Designing a nanobody against a bacterial MIP18 family-like protein

The target is a bacterial MIP18 family-like domain-containing protein.

Target sequence: METCLREEHCLEVLKTCYDPELPVNIVDLGLIYACRLTKRPEGGHEVLVQMTLTAPGCPMSDQLKREVEEKLMDLSGVHRARVELVFDPPWDTSRMTEAARLQLGLM

Starting nanobody, numbered sequentially like the target: QVQLVESGGGLVQVGGSLRLSCVVSGSVPHVVLMGWYRQAPGKRREMVADIYSDGHTDYAGSVKGRFTISRDNAKKTSYLQMNNVKPEDTGVYYCRLLSPRVYWGQGTQVTVSS

Predicted structure:
Amino acid sequence: METCLREEHCLEVLKTCYDPELPVNIVDLGLIYACRLTKRPEGGHEVLVQMTLTAPGCPMSDQLKREVEEKLMDLSGVHRARVELVFDPPWDTSRMTEAARLQLGLM
Amino acid sequence: QVQLVESGGGLVQVGGSLRLSCVVSGSVPHVVLMGWYRQAPGKRREMVADIYSDGHTDYAGSVKGRFTISRDNAKKTSYLQMNNVKPEDTGVYYCRLLSPRVYWGQGTQVTVSS
Repeated sequence: METCLREEHCLEVLKTCYDPELPVNIVDLGLIYACRLTKRPEGGHEVLVQMTLTAPGCPMSDQLKREVEEKLMDLSGVHRARVELVFDPPWDTSRMTEAARLQLGLM
Repeated sequence: QVQLVESGGGLVQVGGSLRLSCVVSGSVPHVVLMGWYRQAPGKRREMVADIYSDGHTDYAGSVKGRFTISRDNAKKTSYLQMNNVKPEDTGVYYCRLLSPRVYWGQGTQVTVSS
């Protein structure tokens, strides 16, 4: 299947995923460190998301990973989606968008 | 409740044209893409066309150059213009919405006759 899938389309999907404890999506929280698309010779794309957590060791981390992977698979051009949890560099609130900090009352 | 309602299906002669419409009712905050899939008897449902929120489009190879997907955001409607139809285009056509969940319409039958 030929497709014009772009990273921006994947990021739109990721904005629908929320932190388990904060009412802010994972993109605006600054949890997404990388989103990479690789075209497959057989057709479609593999998507690799490198993301972090607001708190390492969160028991909901596997549920969030599955949600991200499943939602990315809803994009027609995605054959496989994989999330890698990374913790270096550590996350902190400076990675949030200004809108997210305002929403959470941090400004 | 979000509902997708297809219309415009029916009988069309080989080489003819048909326009399908899909109207989204209900509140959908984050439309990522709208698309059309089809299913012929005894076959799995296959992608026909997608249109992304930024206007980029994708087509199955079998319909590229003959079919055109478009959208009207004000009417929350997607359209599939089917030109130069062939017998292999026969099937049930389903509207698909990703926003943020996947929603499907009920399907509309398209039958291509000679």

Every structure and every effect on binding described here comes from computation, not from experiment.

The first design combines D54E, D58E and Y59R in the nanobody's CDR2, and is predicted to impair binding severely. In the starting design, D54 hydrogen-bonds to target H9, while D58 hydrogen-bonds to target T3 and the backbone of C4 and rests against both residues. Y59 has no consistent contact. The variant cannot be placed reliably on the target. Lengthening each aspartate could push its carboxylate past its partners, but the effects of the three substitutions cannot be separated. The starting sequence remains the working design.

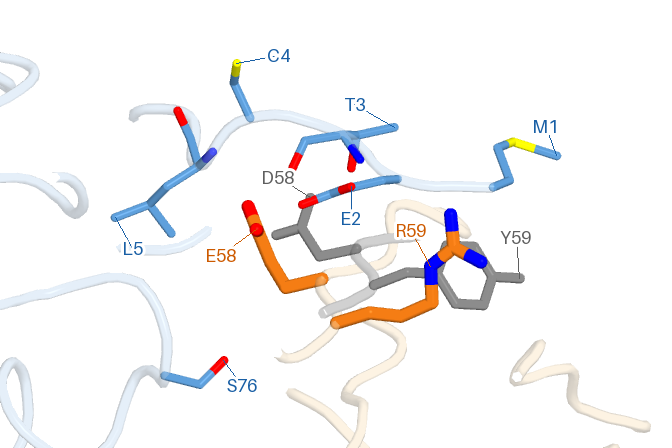
D58E and Y59R near target T3 and C4, with old side chains in gray, new ones in orange and target residues in blue. The close-ups each come from a single predicted structure, whose polar contacts are dashed; a bond that most other predictions lack is treated as absent in the text.

With D54S alone, the nanobody is a much poorer predicted binder, again without a dependable pose. Serine can form hydrogen bonds, but it is shorter than aspartate and uncharged. The interaction with target H9 may need the reach or the charge of the original carboxylate.

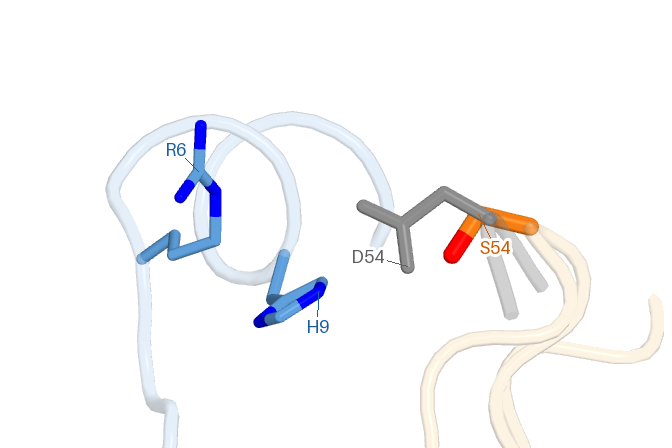
D54S beside target R6 and H9.

The next design carries Y52R, also in CDR2, and the modelled interface deteriorates sharply. Y52 lays its ring against target C4, L5 and H9, whereas the arginine variant finds no convincing bound position. A flexible, positively charged side chain is probably a poor replacement for an aromatic ring on this partly nonpolar patch.

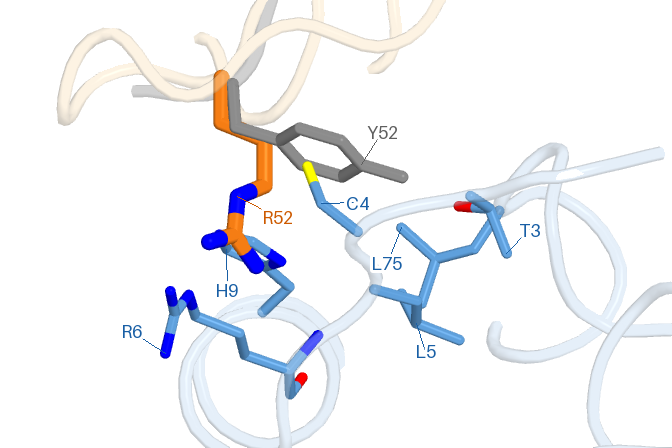
Y52R, superimposed on the earlier design's pose, among target C4, L5, R6 and H9.

D58Y is computed to be strongly unfavorable. The compact aspartate fits against target T3 and C4, close enough to hydrogen-bond to the main chain. With tyrosine there, no reliable complex emerges. The ring may be too bulky for this spot, and its hydroxyl lies much farther out than the aspartate oxygens.

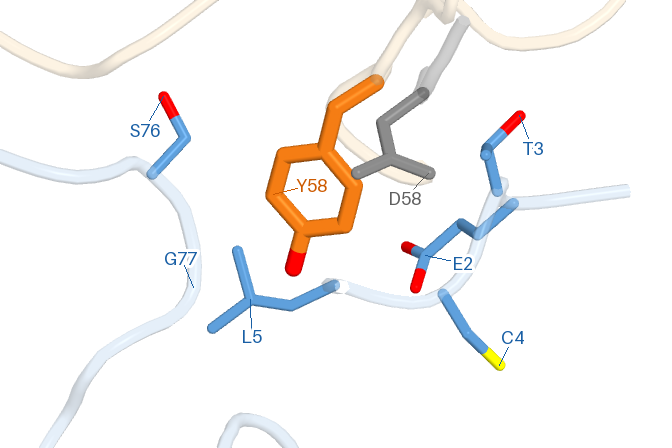
D58Y next to target T3, C4 and L5.

At the same position, D58N is predicted to improve binding. Asparagine keeps the packing on target T3 and C4 and the hydrogen bond to the C4 backbone, although the bond to T3 disappears. Elsewhere, nanobody L33 and Y52 now touch target S76, and Y52 hydrogen-bonds to its backbone, while framework residue Y37 loses its bond to S76. The position seems to suit a polar group of aspartate's size and to need no charge, perhaps because a neutral amide is less costly to shield from water. D58N enters the working design.

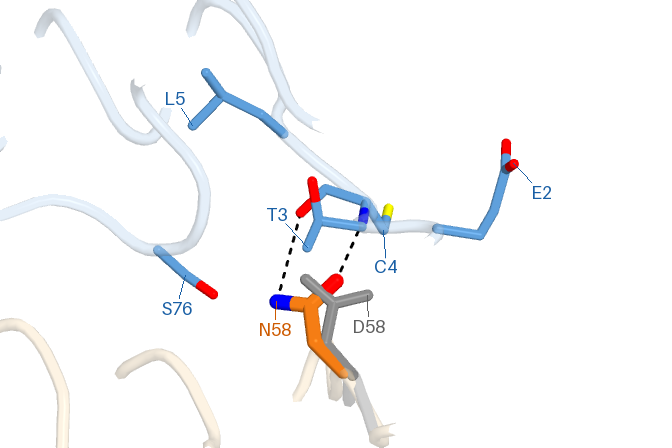
D58N with target T3, C4 and S76.

The design with D50F, in CDR2, is a far poorer predicted binder. D50 hydrogen-bonds to S76 in a target loop, and the phenylalanine variant has no trustworthy pose. Phenylalanine cannot accept that bond and needs considerably more room, so either its chemistry or its size could be responsible.

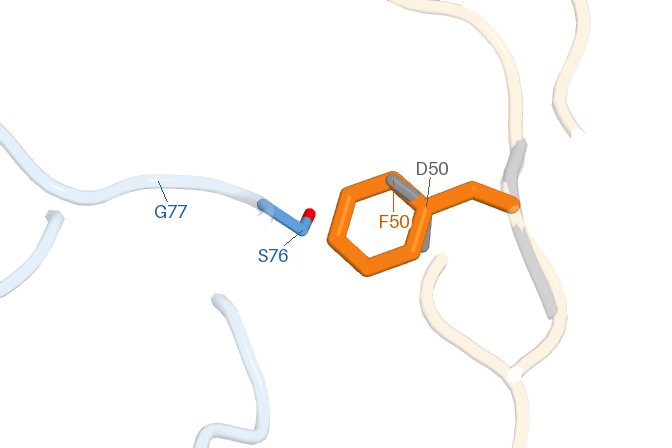
D50F near target S76 and G77, overlaid on the earlier design's pose.

S53P, another CDR2 substitution, is predicted to impair binding greatly. The serine hydrogen-bonds to target E12, but proline makes no lasting contact. The contacts of nanobody L33 and Y52 with target S76 also vanish, including the backbone hydrogen bond. Because proline restricts the main chain, these wider losses suggest a disturbed CDR2 loop, beyond the removal of a hydroxyl.

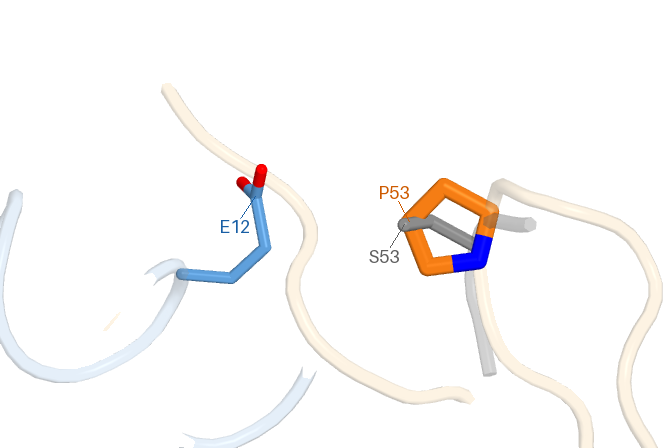
S53P opposite target E12.

D50Y is likewise computed to be highly unfavorable. Unlike phenylalanine, tyrosine has a hydroxyl that could in principle replace the aspartate's hydrogen bond to target S76, yet this variant also lacks a credible pose. A polar tip on a large ring appears to be no substitute for a short carboxylate.

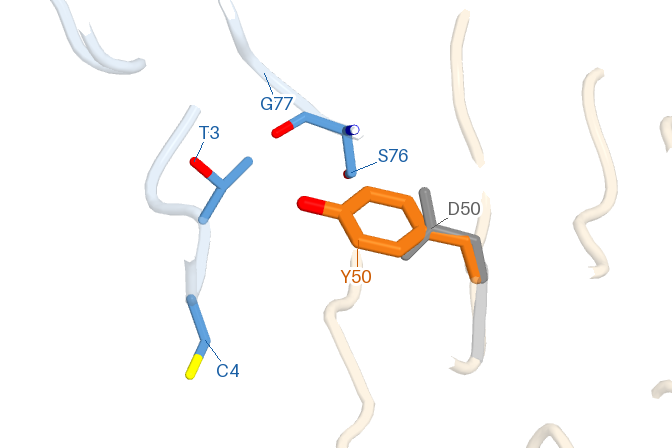
D50Y mapped onto the earlier design's pose, with target C4, S76 and G77.

In CDR3, P100D gives a better predicted binder. Proline lies against target T16 and K71. Aspartate gives up this packing and forms a hydrogen bond to K71 through its own backbone. Removing proline frees the main chain and restores its amide hydrogen, which may let the loop settle differently. A negative charge near a lysine could also help, although no salt bridge is seen. The working design now contains D58N and P100D.

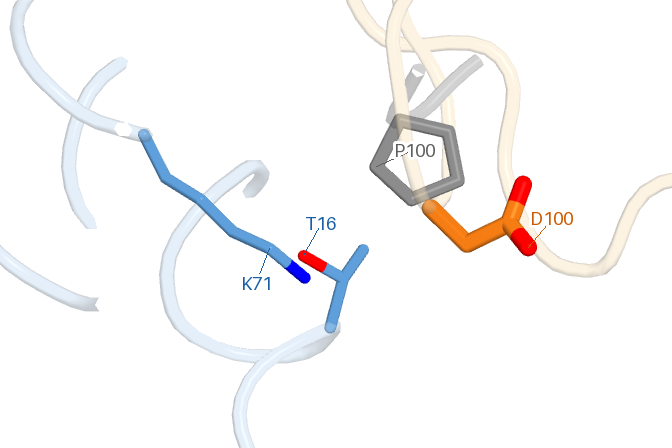
P100D alongside target T16 and K71.

With V102P, farther along CDR3, the modelled interface deteriorates. Proline touches target D74 just as valine does, so the local contact does not explain the result. Elsewhere, nanobody H30 gains a hydrogen bond to target E12 and packing on T16, but L33 and Y52 lose their contacts with target S76. A stiffer CDR3 may shift how the nanobody sits. Valine is retained.

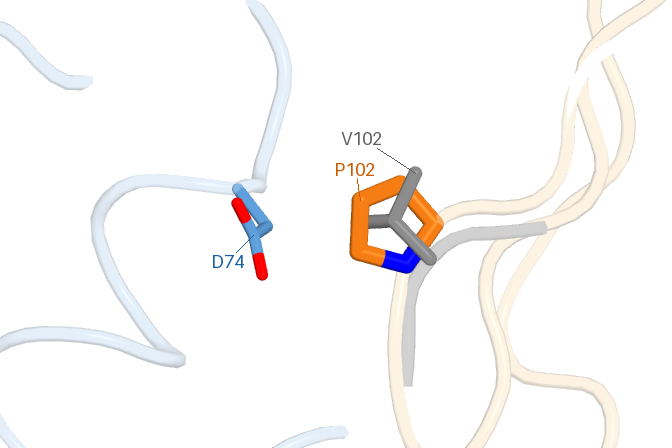
V102P at target D74.

H30R, in CDR1, is computed to be favorable. In the working design, the histidine simply rests against target E12. The longer arginine extends along the target helix, touching E12, K15 and T16 and forming a salt bridge with E12. The ion pair and broader packing plausibly outweigh the nearby positive charge of K15 and the loss of the hydrogen bond from nanobody S53 to E12. H30R joins D58N and P100D in the working design.

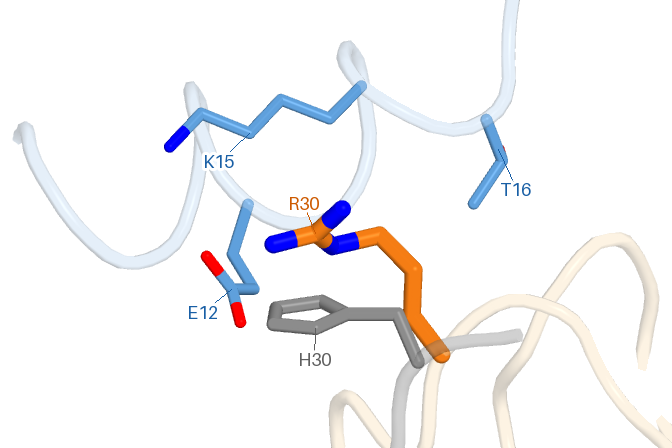
H30R with target E12, K15 and T16.

Tried again with R30 present, V102P is predicted to impair binding. The contact with target D74 persists, but nanobody L33 loses its packing on target L75 and S76, and Y52 loses its hydrogen bond to the S76 backbone. As before, the cost seems to arise away from the substituted residue, around the same target loop.

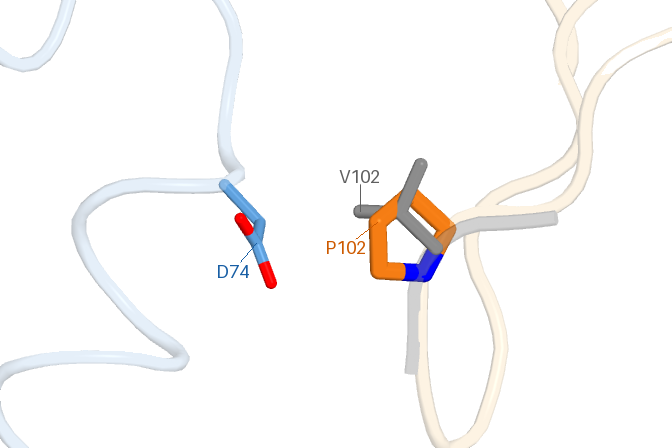
V102P and target D74 in the design containing R30.

Y52F yields a poorer predicted binder. In the working design, Y52 packs against target H9, L75 and S76 and hydrogen-bonds to the S76 backbone. Phenylalanine keeps the contacts with H9 and L75 but no longer engages S76. Nanobody L33 also loses touch with target L75 and S76, as does nanobody L98 with target V13. The substitution removes only a hydroxyl, which suggests that this group helps hold the surrounding interface together.

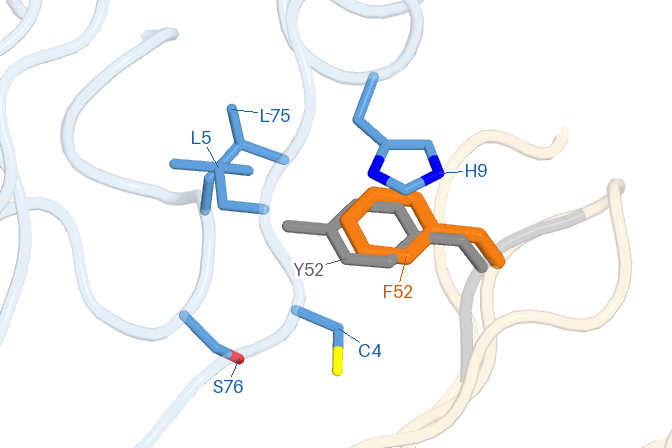
Y52F among target H9, L75 and S76.

The next design combines L33G in CDR1 with D100E and V102P in CDR3, and the modelled interface improves. Glycine gives up the leucine's packing on target L75 and S76. E100 preserves the backbone hydrogen bond to target K71, and P102 stays against target D74. Nanobody Y52 now packs on target C4 and L5 instead of S76, while keeping its bond to the S76 backbone, and L98 loses contact with target V13.

Removing the leucine might let the surfaces settle together in a way that accommodates P102, but none of the three substitutions can be credited individually. The design does show that a substitution computed to be unfavorable alone can be part of a favorable combination. All three are carried into the working design.

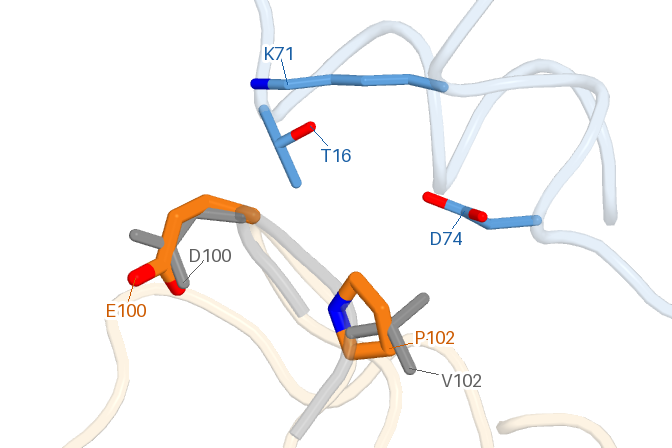
D100E and V102P with target T16, K71 and D74.

On this background, D50L is predicted to impair binding drastically. The aspartate still hydrogen-bonds to target S76, and with leucine no well-defined complex is obtained. Leucine branches like aspartate and is smaller than the aromatic residues tried earlier, but it is nonpolar. Together, the three variants suggest that this site needs a compact, polar hydrogen-bond acceptor.

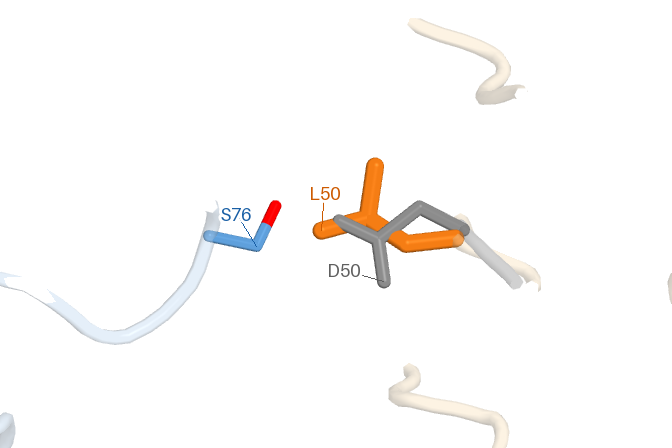
D50L facing target S76, placed on the earlier design's pose.

When Y52F is introduced into the present working design, the modelled interface deteriorates markedly. Tyrosine now packs on target C4, L5, H9 and L75 and hydrogen-bonds to the S76 backbone, whereas phenylalanine retains only the contact with H9. Packing also disappears between nanobody R30 and target E12, and between nanobody D54 and target H9. The penalty is larger than before, perhaps because the interface depends more on an anchored Y52 once L33 is gone.

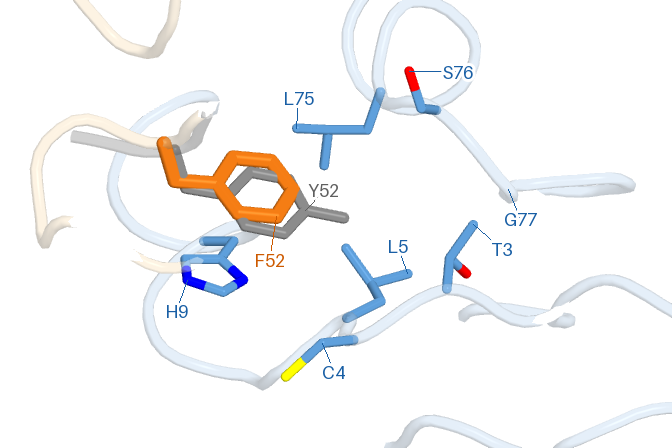
Y52F with target C4, L5, H9, L75 and S76.

D54G makes the nanobody a much poorer predicted binder. D54 both hydrogen-bonds to target H9 and rests against it, and the glycine variant cannot be positioned with any certainty. Glycine removes the side chain and may also loosen the loop. As with serine, the result points to a need for the carboxylate next to this histidine.

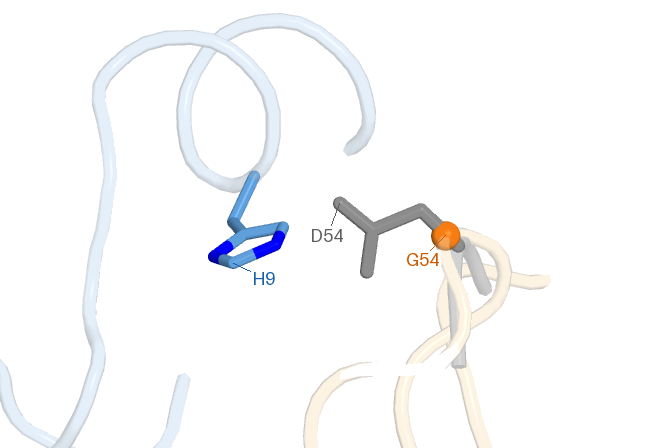
D54G and target H9, shown on the earlier design's pose.

Y52R, repeated in the working design, is computed to be very unfavorable. Once more, the variant has no dependable pose. Arginine can donate hydrogen bonds, but it probably cannot reproduce the way tyrosine fills the space among target C4, L5, H9 and L75 while holding a hydroxyl at the S76 backbone.

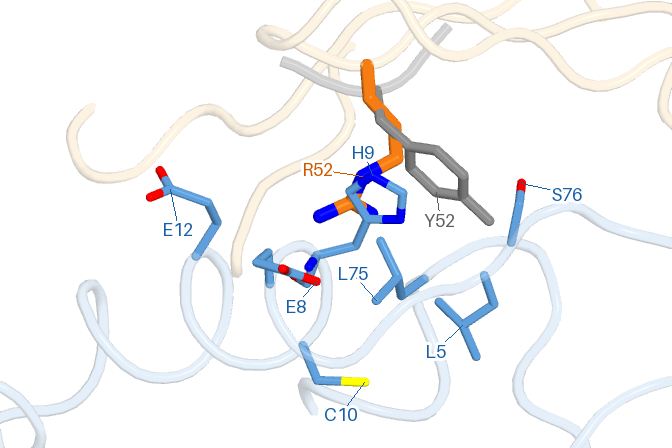
Y52R superimposed on the earlier design's pose, near target L5, H9, L75 and S76.

The best design overall is therefore the one obtained with L33G, D100E and V102P. Relative to the start, it carries H30R, L33G, D58N, P100E and V102P. It is a far better predicted binder, and its interface is modelled with confidence.

Final nanobody sequence: QVQLVESGGGLVQVGGSLRLSCVVSGSVPRVVGMGWYRQAPGKRREMVADIYSDGHTNYAGSVKGRFTISRDNAKKTSYLQMNNVKPEDTGVYYCRLLSERPYWGQGTQVTVSS

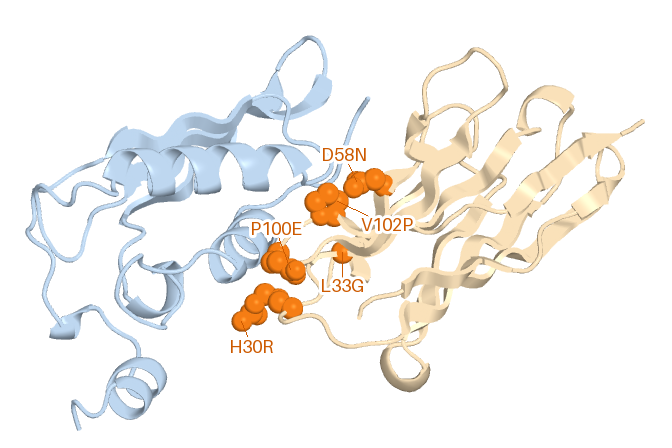
The whole final complex, with the target in pale blue, the nanobody in pale orange and the side chains that differ from the start as orange spheres.

Against this target, the predictions favor a closely fitted CDR2. Nanobody position 52 is best as tyrosine, with its ring against target C4, L5, H9 and L75 and a hydrogen bond to the S76 backbone. Positions 50 and 54 favor aspartate, facing target S76 and H9 respectively, and position 58 favors a small neutral amide at the backbone of target C4.

Around this core, the predictions favor arginine at nanobody position 30 to pair with target E12, and an acidic residue instead of proline at 100, where the backbone bonds to target K71. G33 and P102 are supported only together and with E100. Nanobody V32, M47, H56, R96 and L98 also contact the target, but their preferences are untested. The substitutions to avoid, on these predictions, are bulky or nonpolar residues at 50, phenylalanine or arginine at 52, proline at 53, serine or glycine at 54, tyrosine at 58, and proline at 102 on its own.